Biochemist: The target is a Cupin_2 domain-containing protein from Hyphomicrobiales, possibly just one domain of it. The site combines several strands with their neighbouring loops, and the binder is a nanobody, numbered sequentially along its chain.

The target sequence is MPQFGRDDPSYDIADLRDYDLPPEAPALAQGLFRFNGINLRHCVIENGATDWLRHVDSDALFQVLDGELLVDLRLPDDAGIRNIVVKAGQVISIHAGVEHRTYSHGRAVLLVMDALAA

The starting nanobody is QVQLVESGGGLVQPGGSLRLSCAASGSDFSSKIMGWYRQAPGKQRELVAHILSDGLPIYADSVKGRFTISRDNAKNTVYLQMNSLKPEDTAVYYCNEFDPSGFDYGGPGGGGSDSWGQGTQVTVSS

A model of the two together, with the target as the first chain:
Amino acid sequence: MPQFGRDDPSYDIADLRDYDLPPEAPALAQGLFRFNGINLRHCVIENGATDWLRHVDSDALFQVLDGELLVDLRLPDDAGIRNIVVKAGQVISIHAGVEHRTYSHGRAVLLVMDALAA
Amino acid sequence: QVQLVESGGGLVQPGGSLRLSCAASGSDFSSKIMGWYRQAPGKQRELVAHILSDGLPIYADSVKGRFTISRDNAKNTVYLQMNSLKPEDTAVYYCNEFDPSGFDYGGPGGGGSDSWGQGTQVTVSS
């Protein structure tokens, strides 16, 4: 049965603790809520990867809550690939237009933010 | 439609080696992330290794230093070289093709699509 009237319009709250991945998924991202035009997502990645991505109109922010996230940036003008390790307690902001991919060796727990349209 | 055909499994003694192959058809292989997963009886399927479209490998901790994933885009084939095999490596090994298009931690809907082979048995026993 639906539970109407339990929502409190004064605030949003989310639990960012680790959670199980589906058996065959290397990553799971779940939308939390939208804050001042910013999408917040909770992601758990385990030995997973994206391929190269580029967001034309949004920065992308990755806060590492647990584990480590590996980030490769494809630099403009054939300047090569920048390899970055983002450790627990660190945050990286990837600017709009910067081509990037993210991957993990082991399990990482992330808070991911962007201003992409809903 | 995508078809993935694994080969190279078999029975081997501890410390031995095997090389698995997975031939793919029906897709743009060179743009996909390829992978190997395994499932032992009574256990969940687990990742062994991924290889990104440009050849970057990612390994599960349990196989690092012993297994090597590689791909040959001209032959639409991904390989898993398994060395120093242990009884705990006994499992059915599955080839996986993952299309990451649309997978984006920051975007709505996130996630890509998977294709799976039928598996090849690897048995490591004394």

Structural biologist: Every structure and binding effect here is computed, not measured. Initially, the nanobody's CDR2 lies against the target's Asn47, Arg101 and Tyr103, while CDR3 reaches hydrophobic strand residues such as Phe62 and Val112. Each mutant is compared with the parent, meaning the best design so far.

Biochemist: Is P100S, in CDR3, worth synthesizing for tighter binding?

Structural biologist: Likely yes: it is predicted to bind far better and becomes the parent. Proline only rests against the target's Asp51, whereas serine hydrogen-bonds to that residue's backbone and touches Thr50. A small hydrogen-bond donor may suit this loop, though the whole pose also shifts.

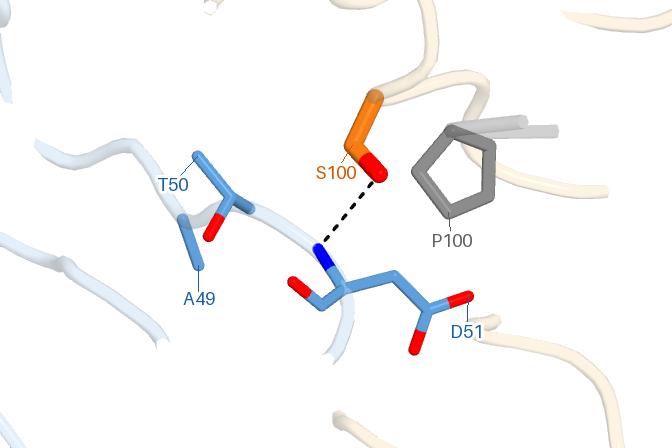
P100S beside the target's Thr50 and Asp51, with the old side chain gray, the new one orange and target residues blue. The close-ups each come from a single predicted structure, whose polar contacts are dashed; the text goes by what most predictions agree on, which may be fewer bonds.

Biochemist: Does D54Y/P57I, in CDR2, push affinity up or down?

Structural biologist: Sharply down, by prediction, with no reliable pose. The parent's Asp54 forms a salt bridge with the target's Arg101, while its Pro57 only grazes the target's His105. Losing the charge is a plausible cause, but removing proline could also unsettle the loop.

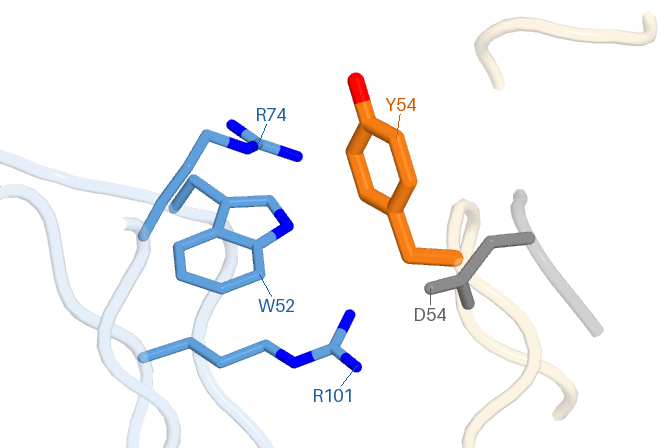
D54Y overlaid on the parent's pose, near the target's Trp52, Arg74 and Arg101.

Biochemist: With H50Y, also in CDR2, would binding suffer?

Structural biologist: Yes, it is expected to suffer badly. Histidine sits against the target's Gly48. Tyrosine keeps that contact, adds Ala49, and hydrogen-bonds to the backbones of Asn47 and Ala49. That looks favorable, so the contacts don't explain the loss on this parent.

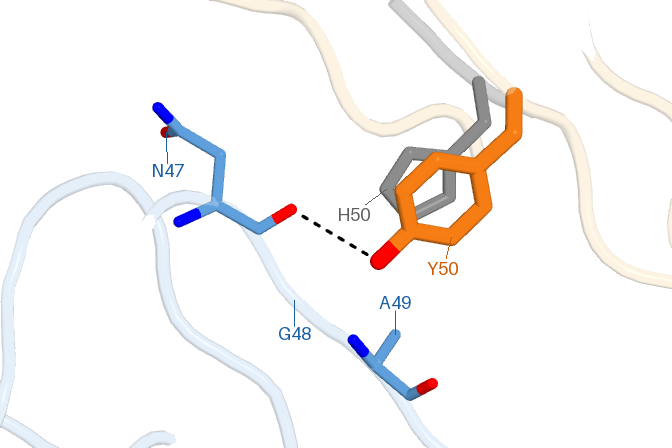
H50Y beside the target's Asn47, Gly48 and Ala49.

Biochemist: My colleague thinks D54I/I58L/D104S binds more poorly than the parent. Is that true?

Structural biologist: The prediction agrees: far more poorly, with no dependable placement. Isoleucine cannot replace Asp54's salt bridge to the target's Arg101. The binder's Ile58, in CDR2, normally lies against the target's Asn47, Ala49 and Tyr103, while its Asp104, in CDR3, has no steady partner. I can't apportion the blame.

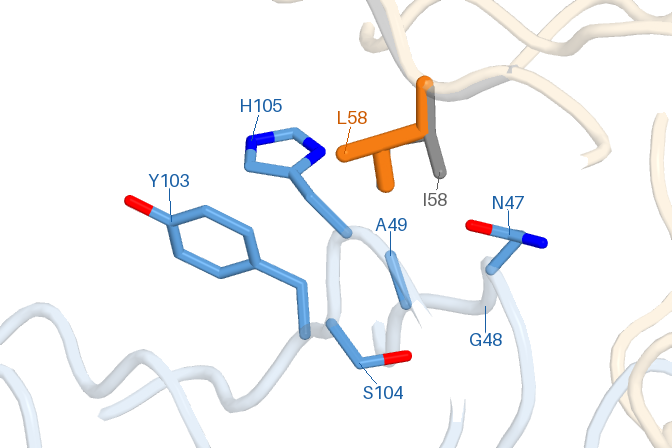
I58L overlaid on the parent's pose, near the target's Asn47, Ala49 and Tyr103.

Biochemist: Does I58L alone make a better binder?

Structural biologist: No, a worse one in the model. Leucine keeps isoleucine's partners and adds the target's Gly48 and His105, but the binder's Asp61 loses its hydrogen bond to the target's Asn47. Perhaps the different branching fits less well despite touching more residues.

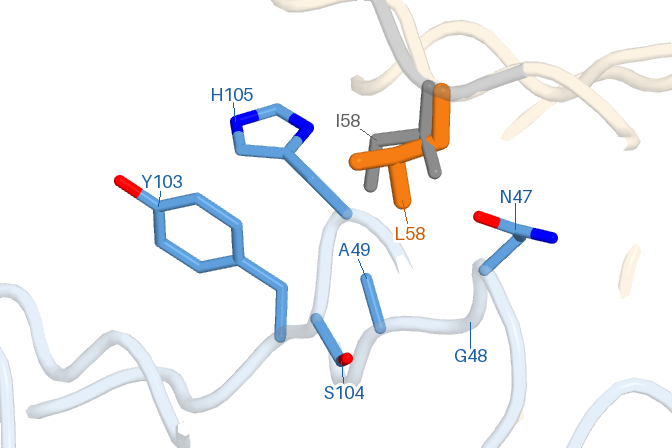
I58L among the target's Asn47, Gly48, Ala49, Tyr103 and His105.

Biochemist: Would L52F/F98R/F103Y be worth making?

Structural biologist: Probably: predicted binding improves, and all three mutations enter the parent. In CDR2, Phe52 extends leucine's contact with the target's Arg101 to Ala49 and Tyr103. In CDR3, Arg98 trades packing on the target's Pro26 for a hydrogen bond to the Ala49 backbone. The binder's residue 103 leaves the target's Ala27, Cys43, Ile45 and Thr50 for Leu53, Phe62 and Val112, and hydrogen-bonds to His55 and His100. The binder's Tyr105 takes up much of the vacated surface. No single mutation can claim the gain.

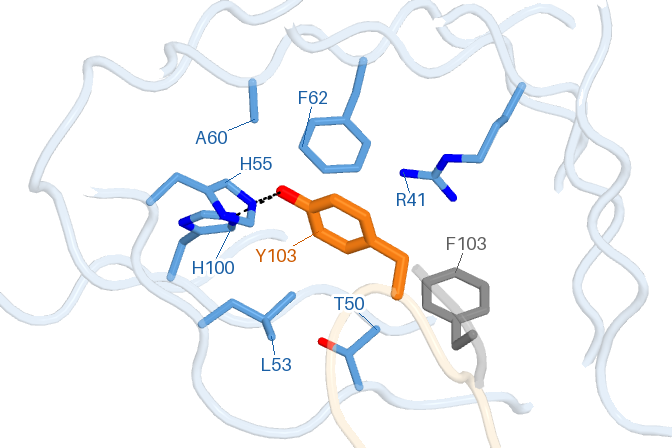
F103Y near the target's Leu53, His55, Phe62 and His100.

Biochemist: Which way does D54Q/Y103H/Y105S move affinity?

Structural biologist: Steeply down, the prediction says, and no convincing pose emerges. Glutamine lacks the charge that pairs with the target's Arg101, and histidine shortens the reach of the binder's Tyr103. Serine removes the Tyr105 ring, which contacts the target's Ala27, Ile45 and Thr50 and hydrogen-bonds to Thr102. Several anchors may fail together.

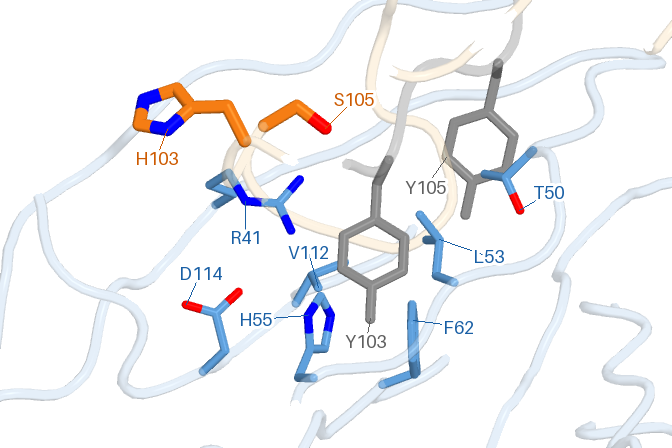
Y105S and Y103H overlaid on the parent's pose, near the target's Thr50, His55 and Phe62.

Biochemist: Would D54E/I58T/S100E hurt binding?

Structural biologist: Yes, severely in the model, which cannot place it with confidence. Glutamate keeps Asp54's charge but lengthens it, threonine puts a polar group where Ile58 meets the target's Asn47 and Tyr103, and Glu100 could bring a negative charge near the target's Asp51. Any of these might be responsible.

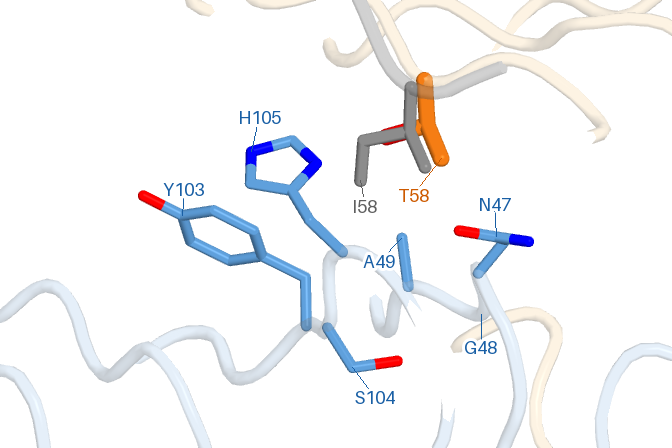
I58T overlaid on the parent's pose, near the target's Asn47 and Tyr103.

Biochemist: Is my colleague right that Y103N weakens binding?

Structural biologist: No, predicted binding is comparable, and the parent stays. Asparagine holds no steady contact, giving up the tyrosine's packing and its bonds to the target's His55 and His100. Meanwhile, the binder's framework Arg45 gains a salt bridge to the target's Glu24. Either that compensates, or this tyrosine matters less than its contacts suggest.

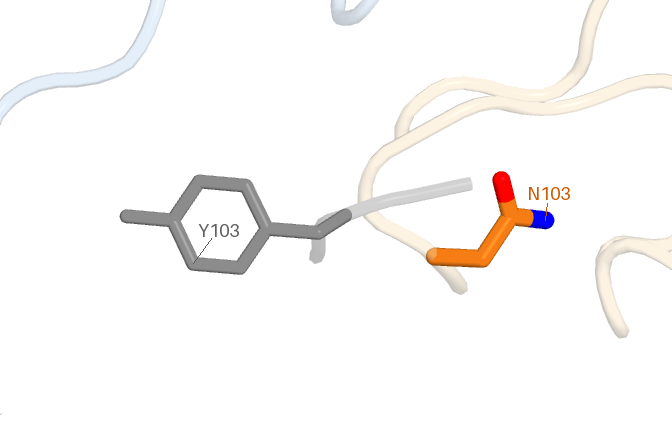
Y103N with the parent overlaid on the new pose, and no target residue close enough to draw.

Biochemist: Does L56M, in CDR2, improve the binder?

Structural biologist: No, it is predicted to be worse. Leucine touches the target's Tyr103, and the longer, flexible methionine reaches Arg101 too. The binder's Ile33, in CDR1, also gains contact with the target's Ala49 and Thr50. Nothing in these contacts accounts for the decline.

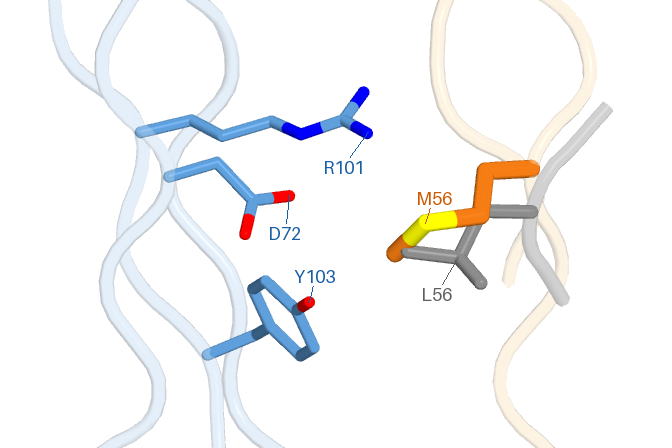
L56M near the target's Asp72, Arg101 and Tyr103.

Biochemist: For tighter binding, should I synthesize I58V/R98S?

Structural biologist: No, it is expected to bind far worse. Valine retains the target's Asn47 and Tyr103 and adds His105, but serine loses Arg98's bond to the target's Ala49 backbone. The pose shifts, and the binder's Tyr105 leaves the target's Ala27 and Ile45. Arginine's reach may help position CDR3, though valine could contribute to the loss.

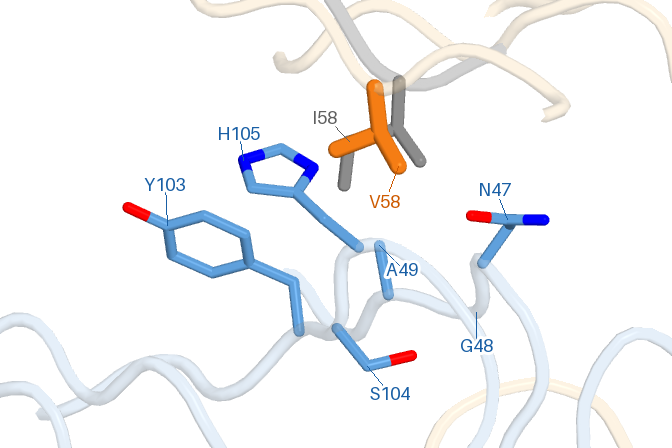
I58V beside the target's Asn47, Tyr103 and His105.

Biochemist: And G102Y, in CDR3: up or down?

Structural biologist: Down, as computed. Glycine just brushes the target's Thr50 and Leu53, and tyrosine merely skims Pro26. The binder's Tyr105 also loses its hydrogen bond to the target's Thr102. I suspect the loop gives up useful flexibility for a ring that finds little to hold.

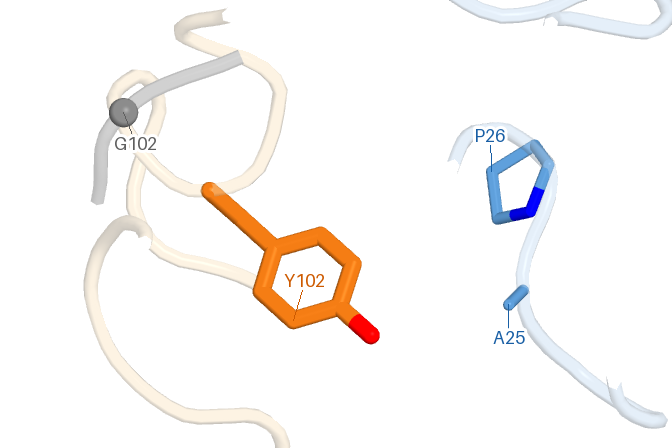
G102Y near the target's Ala25 and Pro26, with the parent overlaid on the new pose.

Biochemist: Would binding suffer with I58L/Y103R/G106Y?

Structural biologist: Yes, the model has it weakening. Leu58 trades the target's Asn47 for His105. Arg103 abandons the tyrosine's partners and forms a salt bridge with the target's Asp114, but sits near the like-charged Arg41. Where glycine hardly touched, Tyr106 contacts the target's Ala27, Cys43, Ile45 and Thr50 and bonds to Thr102. The binder's Tyr105 loses Ile45 and Thr102, so the new ring may largely displace its neighbour.

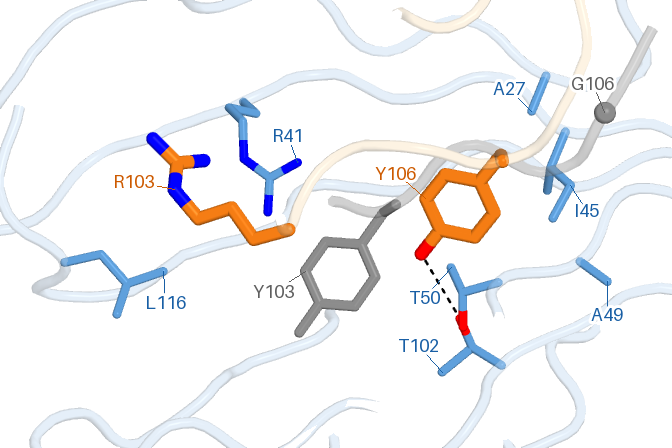
G106Y and Y103R near the target's Arg41, Ile45 and Thr102, with the parent overlaid on the new pose.

Biochemist: My colleague expects H50Y/L56M to bind more poorly than the parent. Does it?

Structural biologist: No, it is predicted to bind more strongly, and it becomes the parent. Tyr50 exchanges histidine's bond to the target's Asn47 backbone for packing on Ala49, while Met56 again adds the target's Arg101 to its contact with Tyr103. L56M alone lost on this same parent, so tyrosine helps alongside methionine. Yet H50Y failed on an earlier parent, so its value apparently depends on its surroundings.

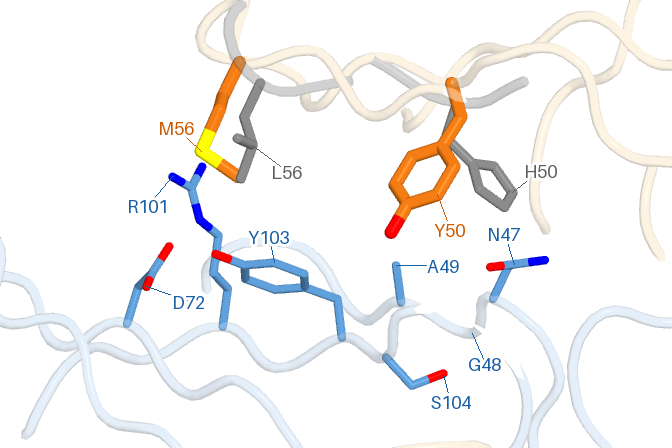
H50Y and L56M near the target's Ala49, Arg101 and Tyr103.

Biochemist: Does D54S/D104A/Y105K make it a better binder?

Structural biologist: No, a far worse one by prediction, without a trustworthy pose. In this parent, Asp54 pairs with the target's Arg74 and Arg101 and bonds to Trp52, and Asp104 now hydrogen-bonds to the target's His55 and His100. The binder's Tyr105 nestles among the target's Cys43, Ile45, Phe62 and Leu110. Removing both acids and offering lysine to a hydrophobic pocket probably costs on several fronts.

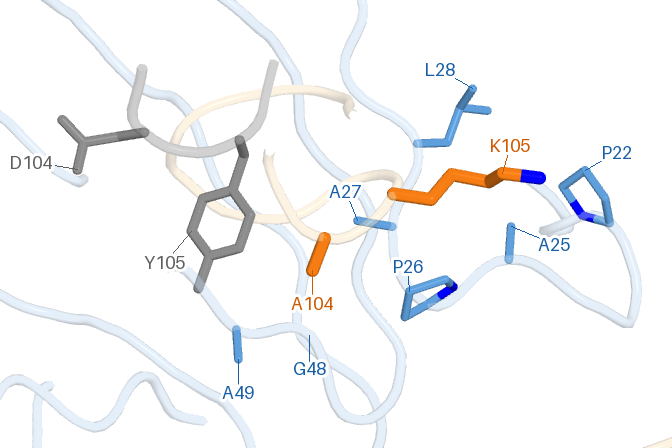
Y105K and D104A overlaid on the parent's pose, near the target's Pro26, Ala27 and Ala49.

Biochemist: Is the reversion F52L worth synthesizing?

Structural biologist: No, its computed binding is far worse. Leucine keeps the target's Ala49 and Asp51 but loses phenylalanine's contacts with Arg101 and Tyr103. The pose moves, and the binder's Ile33 comes off the target's Ala49 and Thr50. This isolates Phe52, whose broad ring seems to bridge the loop and the strand.

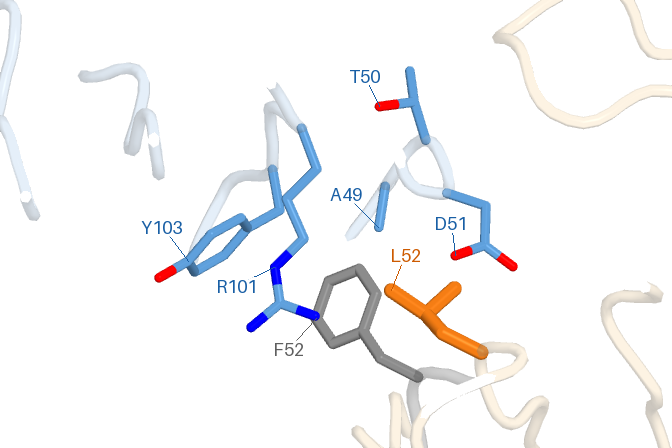
F52L among the target's Ala49, Asp51, Arg101 and Tyr103.

Biochemist: Does S31T/F52Y raise affinity or lower it?

Structural biologist: The model lowers it greatly. In CDR1, Ser31 scarcely reaches the target's Asp51, and threonine finds no steady partner. Tyr52 hydrogen-bonds to the target's Thr50 backbone but loses Asp51 and Tyr103. The pose shifts, and the binder's Ser53 loses its backbone bond to the target's Asp51. The added hydroxyl may pull the ring out of place, though S31T isn't cleared.

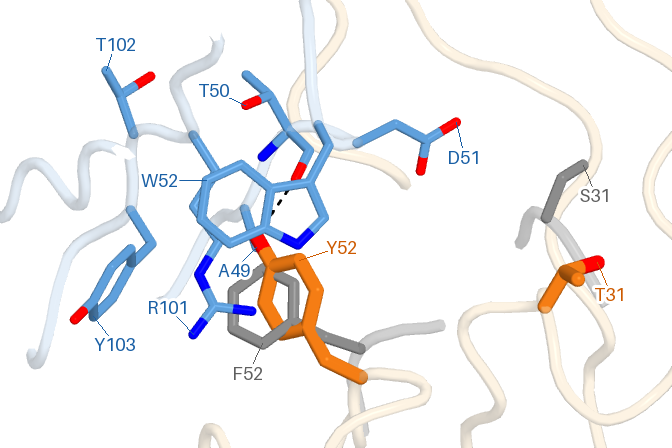
F52Y and S31T near the target's Thr50, Asp51, Arg101 and Tyr103.

Biochemist: Which design comes out best overall?

Structural biologist: H50Y/L52F/L56M/F98R/P100S/F103Y, which is predicted to bind far better than the start, with a confidently modelled interface.

Its sequence is QVQLVESGGGLVQPGGSLRLSCAASGSDFSSKIMGWYRQAPGKQRELVAYIFSDGMPIYADSVKGRFTISRDNAKNTVYLQMNSLKPEDTAVYYCNERDSSGYDYGGPGGGGSDSWGQGTQVTVSS

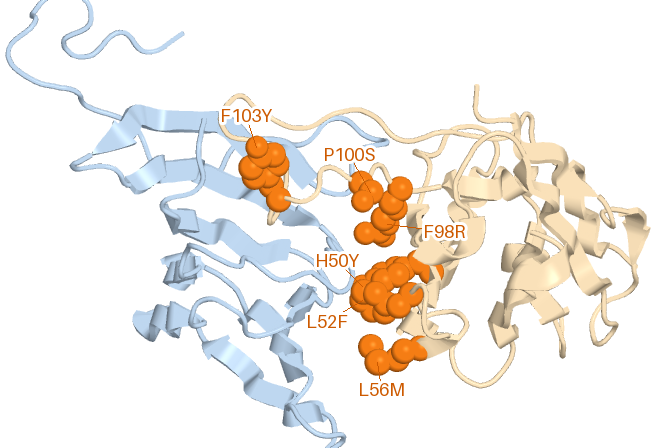
The final complex, with the target pale blue, the binder pale orange and side chains that differ from the start as orange spheres.

Biochemist: So what does this target want from a binder?

Structural biologist: In CDR2, the predictions favor phenylalanine at 52, spanning the target's Ala49, Asp51, Arg101 and Tyr103, and isoleucine at 58 against the target's Tyr103. They like Tyr50 and Met56 as a pair. Asp54 complements the target's Arg74 and Arg101. Every mutant replacing it fails, although each also carries other mutations.

In CDR3, they favor a small serine at 100, glycine at 102 and probably a long hydrogen-bond donor such as arginine at 98. The binder's Asp104 faces the target's His55 and His100, and its Tyr105 fills the hydrophobic pocket and bonds to the target's Thr102, though neither is tested alone. The binder's position 103 looks more forgiving. In the framework, Arg45 pairs with the target's Glu24.

The predictions argue against shrinking Phe52, putting leucine at 58, removing the acids or Tyr105, and adding bulk at the CDR3 glycines. Extra contacts alone don't ensure better predicted binding, and a mutation that loses on one parent can help in another combination.